Our target is a nuclease A inhibitor family protein from Oscillatoriales.

Here is its sequence: MTCPNPDSTLIDTLRATVEGLYYMSETDRPFEVLQWAGQTTPLTPDRVLQWTGKPQDSPVEVRSLDDFFERLMREQDWHSDQERAIAHRFRTLFELLQQHLSNTQVYRIGEIEIDIYIVGETASGNLIALQTQSVET

And here is the starting binder: QNYHMSMDMQREFLRAKRAITKELGLSPQDRATLKAFRDSDDLNEAEELARQIENPALRERILELVREFKARVLAAQ

Structure prediction before any mutation:
């Protein structure tokens, strides 16, 4: 019997990693793990807009994985143990994404209520996205 | 003097800022200034940015908020 979804273990691992973790902006939003099956390269802003059902003229800003996670993983001398633990959780997530995904990009779609998609390609050739939201007024 | 907010204080600060901006509105210029606030836990930096706000009612309200949170940072030390 072949595995129907060769990425299921990775998806389960990512979901466990983000459980109870949130992206802090003017709101707090969790991360959702999505699989975009049947899609291949190239990954472009237009294709992300199509997959997410956003208008084609939506504003899109693209960031590297490094740029997105740098602040989230940052530890400062004045941080509490709890704040350090949260930064370590983001570092674990970052390292999992780097280790298991290629051609990663972070798409920020919209203004004020910004949908965030962290997208990368698995070794099986499928796309995985982590989705969250930022409110920035 | 260093005025660095904890994550909980940052959350409260950002929500209070949002309430003020919803009440008073934002010009495109002041929106751009306040966007630079978003990623900082440093209230000295926040004060410098707040002084650049063009709408005087908004500027005064945001400066008052910054002063409140500076006092809270000192009390927590």

Everything we say about structures and binding comes from computation, and none of it has been measured.

## Variant 1: positions 11 and 14

Per the model, binding moves downward after p.Arg11Leu and p.Leu14Val, relative to the starting binder, our template. In the binder's first helix, Arg11 lies against target Met24 and forms a salt bridge with Asp28, while Leu14 rests on target Ser25 and Glu26. Leucine cannot make that bridge, and valine has less reach. The variant has no reliable placement, so either loss could be responsible.

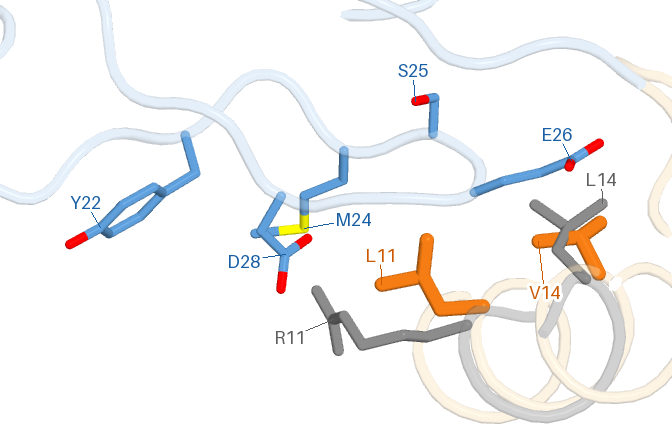
p.Arg11Leu and p.Leu14Val near target Met24, Ser25, Glu26 and Asp28, with old side chains gray, new ones orange and target residues blue. In every panel, a dashed line is a polar contact in that particular model; the description keeps to bonds found in a majority of the models.

## Variant 2: positions 11 and 17

If we apply p.Arg11Ala and p.Lys17Met, predicted binding goes down sharply. Lys17, also in the first helix, pairs with target Glu26 and hydrogen-bonds to the backbone of Thr137. The model cannot settle on a complex, plausibly because we have removed two positive charges facing an acidic loop.

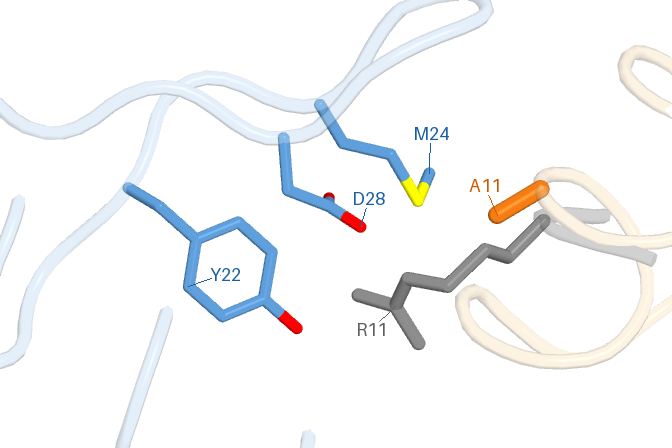
p.Arg11Ala, overlaid on the template's pose, near target Tyr22, Met24 and Asp28.

## Variant 3: positions 21 and 31

Together, p.Thr21Gln and p.Arg31Met make predicted binding weaker. Thr21, in the first helix, only grazes target Thr137, and Arg31, in the second, just brushes target Ile112. Such faint contacts don't explain why the variant's placement becomes uncertain.

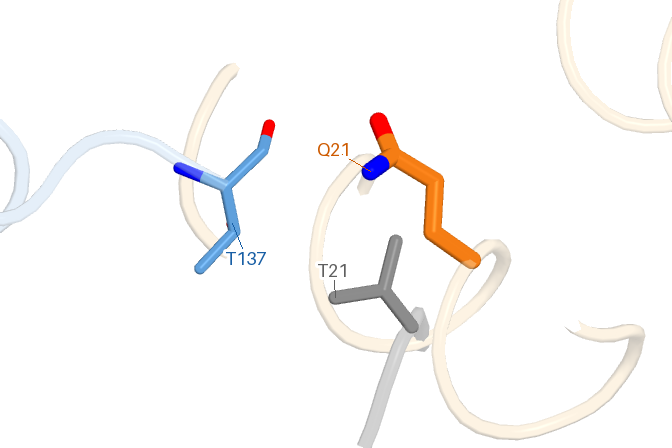
p.Thr21Gln beside target Thr137.

## Variant 4: positions 4 and 15

Modelled binding moves steeply downward after p.His4Phe and p.Arg15Tyr. His4, in the binder's opening loop, leans on target Trp78, and Arg15, in the first helix, makes another salt bridge to target Asp28. No dependable pose emerges. Tyrosine cannot supply that charge, though the phenylalanine may also contribute.

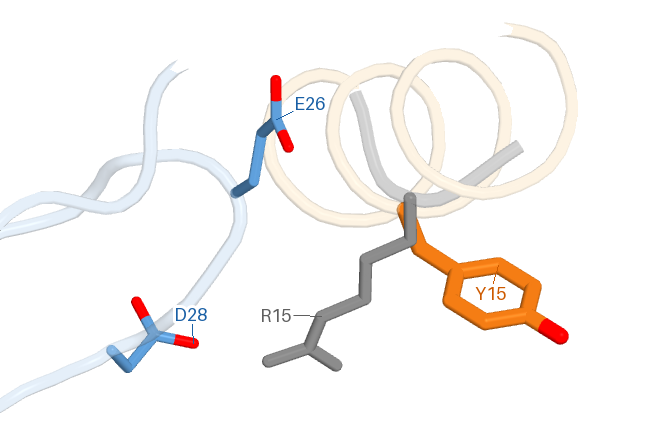
p.Arg15Tyr, overlaid on the template's pose, near target Glu26 and Asp28.

## Variant 5: positions 18 and 35

If the binder takes p.Arg18Lys and p.Lys35Glu, we expect binding to go down a long way. Arg18, in the first helix, touches target Val135 and pairs with Glu26, while Lys35, in the second, skims target Glu136. The model finds no convincing fit. Perhaps lysine cannot replace arginine's broad charged tip, or the new glutamate repels Glu136.

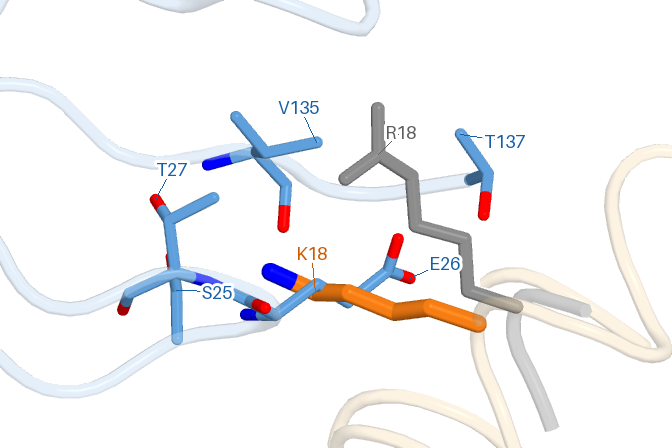
p.Arg18Lys, overlaid on the template's pose, near target Glu26, Val135 and Thr137.

## Variant 6: positions 15 and 38

Combining p.Arg15Tyr with p.Arg38His makes computed binding much weaker. Arg38, in the second helix, has mixed surroundings: a salt bridge to target Glu136, but a like charge nearby in target Arg108. The complex is unresolved, and since Arg15's bridge to target Asp28 is gone too, we cannot single out the histidine.

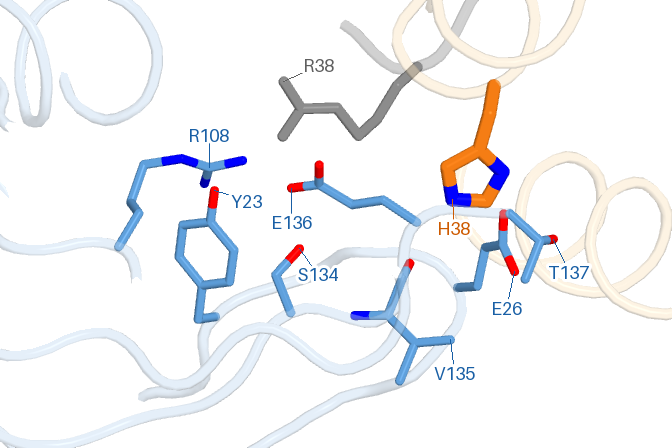
p.Arg38His, overlaid on the template's pose, near target Glu26, Arg108 and Glu136.

## Variant 7: positions 31 and 38

Per the model, p.Arg31Lys with p.Arg38Asp moves binding far downward. The first mutation keeps the charge at a marginal contact. The second puts an acid where arginine pairs with target Glu136. Repulsion is a reasonable guess, but we have no trustworthy pose to check.

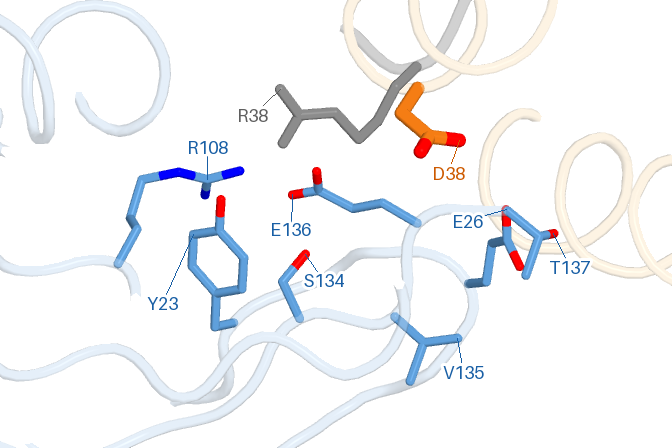
p.Arg38Asp, overlaid on the template's pose, near target Glu26, Arg108 and Glu136.

## Variant 8: positions 6 and 11

If we introduce p.Ser6Thr and p.Arg11Lys, predicted binding drops heavily. Ser6, in the opening loop, hardly reaches target Glu83. Both mutations are conservative, yet the model cannot place the binder with confidence. Charge alone may be insufficient at position 11, where arginine both covers target Met24 and reaches Asp28.

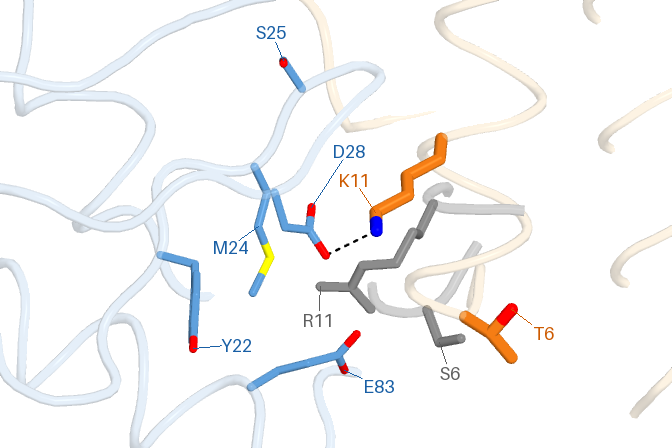
p.Arg11Lys and p.Ser6Thr near target Met24, Asp28 and Glu83.

## Variant 9: positions 11 and 38

The pair p.Arg11His and p.Arg38Tyr makes modelled binding far weaker. Mostly neutral rings replace the arginines that bridge to target Asp28 and Glu136. Losing both bridges may be why no clear binding arrangement appears.

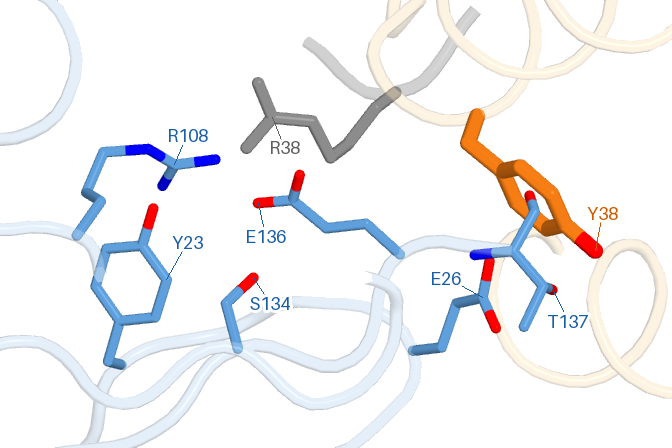
p.Arg38Tyr, overlaid on the template's pose, near target Tyr23, Arg108 and Glu136.

## Variant 10: positions 21 and 39

After p.Thr21Val and p.Asp39Tyr, predicted binding moves upward. Val21 grazes target Thr137 just as threonine does. In the second helix, Tyr39 gives up aspartate's salt bridge to target Arg71 but still lies against it, and aromatic rings often sit well on arginine. Binder Met7 also gains contact with target Met24. We cannot divide the credit, and both mutations enter the template.

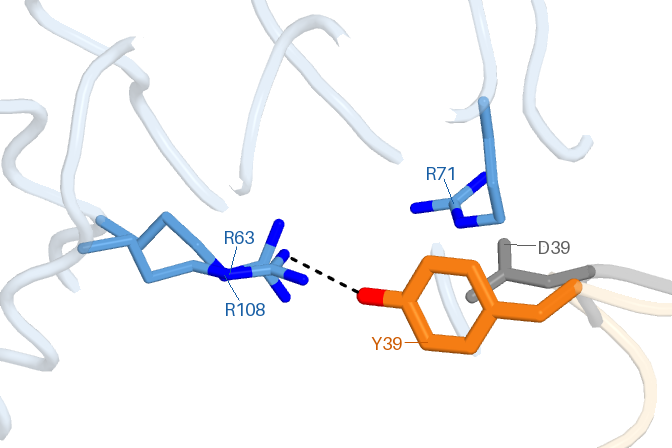
p.Asp39Tyr near target Arg63, Arg71 and Arg108.

## Variant 11: positions 14 and 38

If p.Leu14Glu and p.Arg38Lys are applied, expected binding goes down markedly. Leu14 rests on target Glu26, so glutamate there would put acid against acid. Lysine keeps position 38 positive, where the template's arginine sits close to target Arg63 and Arg108. With the pose in doubt, these remain possible causes only.

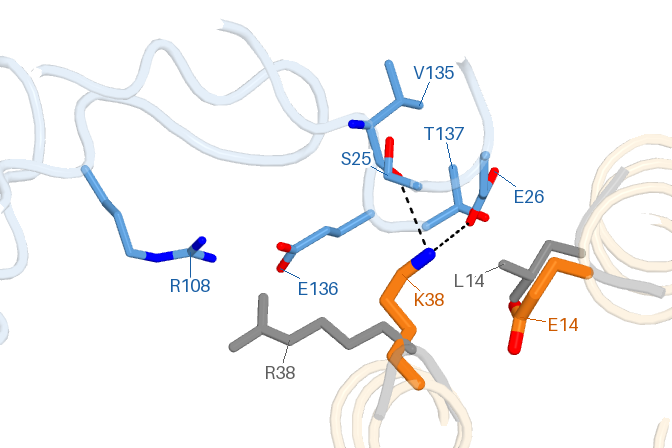
p.Arg38Lys and p.Leu14Glu near target Glu26, Arg108 and Glu136.

## Variant 12: positions 11 and 34

Bringing in p.Arg11Asn and p.Leu34Phe makes predicted binding much weaker, leaving no credible complex. Leu34, in the second helix, has no lasting contact with the target. Suspicion therefore falls on the short, neutral asparagine, which cannot reproduce Arg11's bridge to target Asp28.

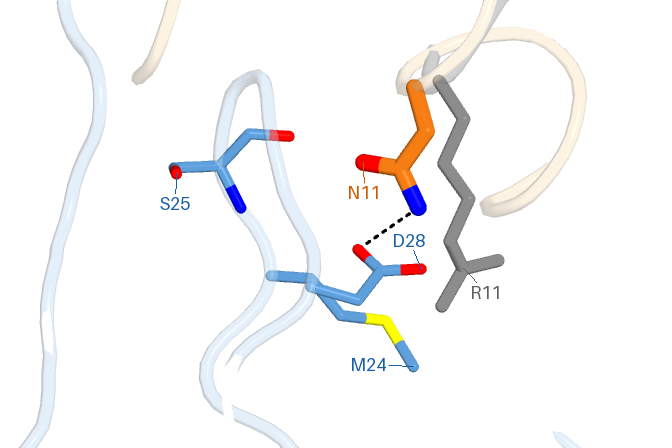
p.Arg11Asn near target Met24, Ser25 and Asp28.

## Variant 13: positions 38 and 54

Per the model, binding moves strongly upward after p.Arg38Asn and p.Glu54Gln. Asn38 loses the salt bridge to target Glu136 but still touches it, hydrogen-bonds to target Glu26, and brings no positive charge near target Arg63 and Arg108. Position 54, in a loop, stays off the interface.

Elsewhere, binder Val21 settles onto target Thr137 and binder Leu26 onto target Ile112. Binder Lys35 approaches the like-charged Arg108, and binder Asp41 loses its hydrogen bond to target Trp78. A small, neutral, polar residue seems to suit this pocket of mixed charges, though its effect isn't isolated. Both mutations join the template.

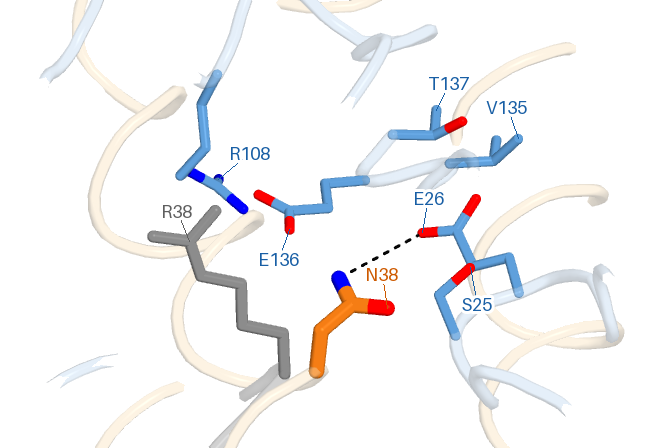
p.Arg38Asn near target Glu26, Arg108 and Glu136.

## Variant 14: positions 2 and 17

If we add p.Asn2Lys and p.Lys17Asp, computed binding falls sharply, and the placement is unreliable. Asn2, near the binder's tip, makes no persistent contact. The likelier cause is the charge reversal at position 17, which would turn attraction to target Glu26 into repulsion.

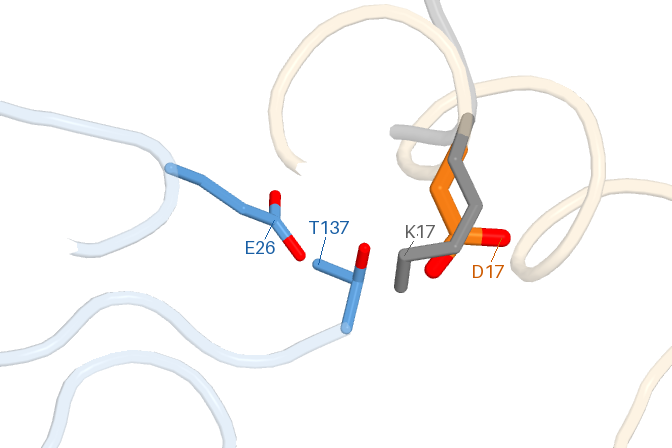
p.Lys17Asp near target Glu26 and Thr137.

## Variant 15: positions 4 and 39

Together, p.His4Trp and p.Tyr39Trp make predicted binding far weaker. Trp4 still leans on target Trp78. In the current template, Tyr39 touches target Arg71 and Glu136 and hydrogen-bonds to Arg108 and Glu136. Trp39 keeps only Arg71, adding a backbone hydrogen bond there. Binder Lys35 also loses its salt bridge to Glu136, and binder Leu26 leaves target Ile112. Tyrosine's hydroxyl may help organize this patch.

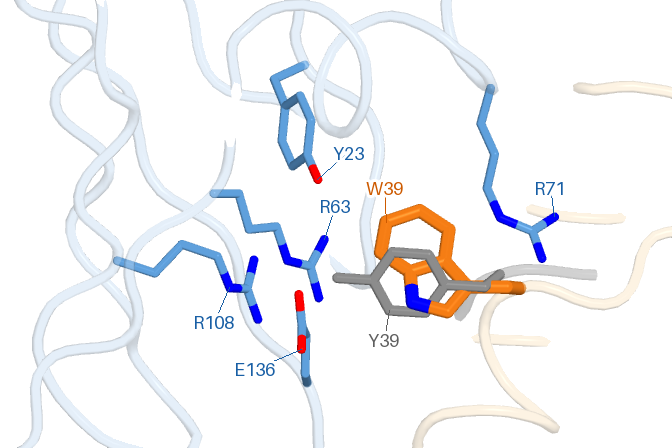
p.Tyr39Trp near target Arg71, Arg108 and Glu136.

## Variant 16: positions 2 and 4

Modelled binding moves downward after p.Asn2Trp and p.His4Trp. Trp2 finds no stable partner, and Trp4 meets target Trp78 as histidine does. Binder Arg18 loses its contact with target Thr137, binder Leu26 leaves target Ile112, and binder Lys35 moves away from target Arg108. The extra bulk may shift the binder, but the local contacts don't explain the decline.

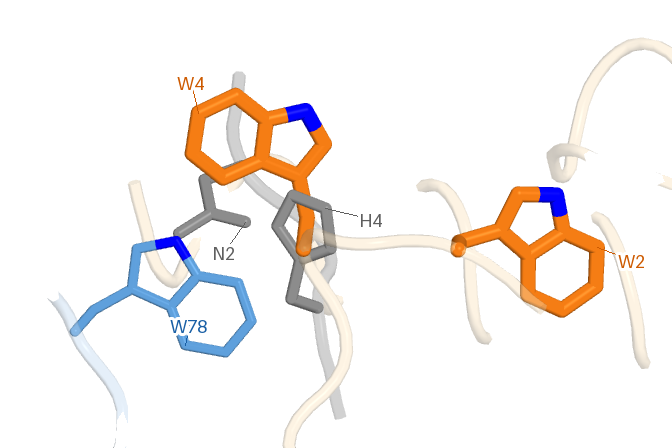
p.His4Trp and p.Asn2Trp with target Trp78.

## Variant 17: positions 4 and 11

If the template receives p.His4Leu and p.Arg11Asn, we expect binding to go down steeply. Leucine removes the ring facing target Trp78, and asparagine again removes a charge facing target Asp28. The model offers no firm pose, as with every replacement of Arg11 so far.

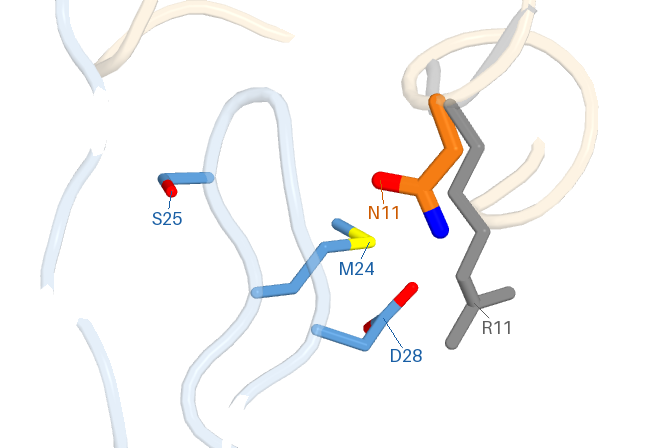
p.Arg11Asn, overlaid on the template's pose, near target Met24, Ser25 and Asp28.

## Variant 18: positions 22 and 26

The mutations p.Lys22Leu and p.Leu26Ala make predicted binding stronger. In the first helix, Leu22 reaches target Thr137, where lysine has no regular contact. In the following loop, Ala26 gives up leucine's contact with target Ile112, and binder Arg18 regains its salt bridge to target Glu26. Nonpolar cover for Thr137 may outweigh the loss, or the smaller alanine may ease the fit. We carry both into the template.

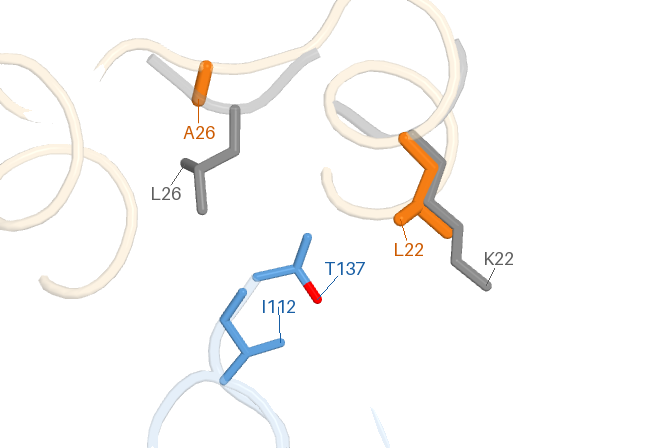
p.Lys22Leu and p.Leu26Ala near target Ile112 and Thr137.

## Variant 19: positions 4 and 38

Per the model, binding moves far downward after p.His4Ile and p.Asn38Arg. Ile4 keeps contact with target Trp78. Arg38 restores its bridge to target Glu136, but forfeits the hydrogen bond to Glu26 and again approaches target Arg63 and Arg108. Binder Lys35 and Tyr39 lose their polar links to Glu136, though Tyr39 gains a backbone hydrogen bond to target Arg71, and binder Leu22 leaves target Thr137. Arginine may displace better partners, but the isoleucine could share the blame.

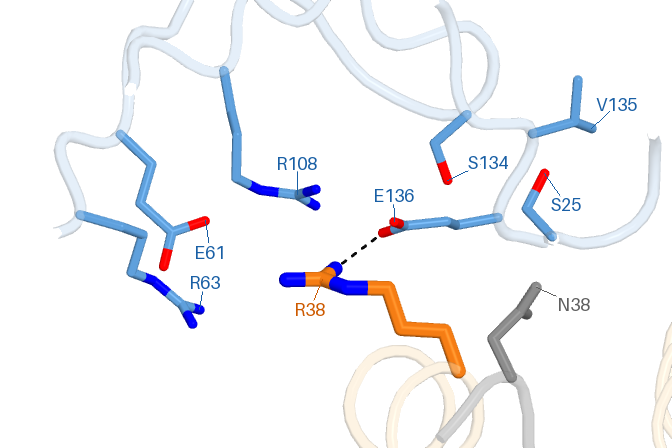
p.Asn38Arg near target Arg63, Arg108 and Glu136.

## What this target wants

Our best design is variant 18, which carries p.Thr21Val, p.Lys22Leu, p.Leu26Ala, p.Arg38Asn, p.Asp39Tyr and p.Glu54Gln. Its modelled interface is confident, and its predicted binding is far stronger than the starting binder's.

Here is its sequence: QNYHMSMDMQREFLRAKRAIVLELGASPQDRATLKAFNYSDDLNEAEELARQIQNPALRERILELVREFKARVLAAQ

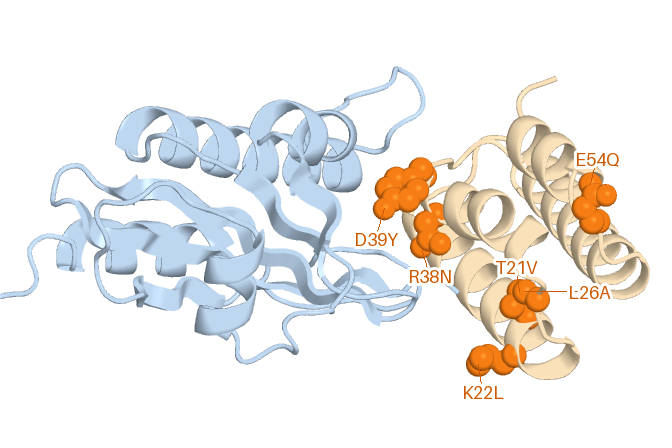
The final complex, with the target pale blue, the binder pale orange and side chains that differ from the start as orange spheres.

Because the mutations come in pairs, our lessons about single positions are inferences. The predictions favor a positive face on the binder's first helix, with Arg11 and Arg15 toward target Asp28, and Lys17 and Arg18 toward target Glu26. Around it they favor close packing: binder Met7 on target Met24, Glu83 and Ile86, binder Gln10 on Met24, binder Leu14 on Glu26, and the nonpolar Val21 and Leu22 on target Thr137.

In the second helix, where the target mixes acids and arginines, they favor neutral hydrogen-bonding side chains. Binder Asn38 reaches target Glu26, and binder Tyr39 spans target Arg71, Arg108 and Glu136, leaving binder Lys35 to supply the salt bridge to Glu136.

They argue against replacing Arg11, even with lysine, and against acids at binder positions 14, 17 and 35. They also disfavor charged or aromatic residues at 38, tryptophan at 39, and hydrophobic replacements for His4, which is best left resting on target Trp78.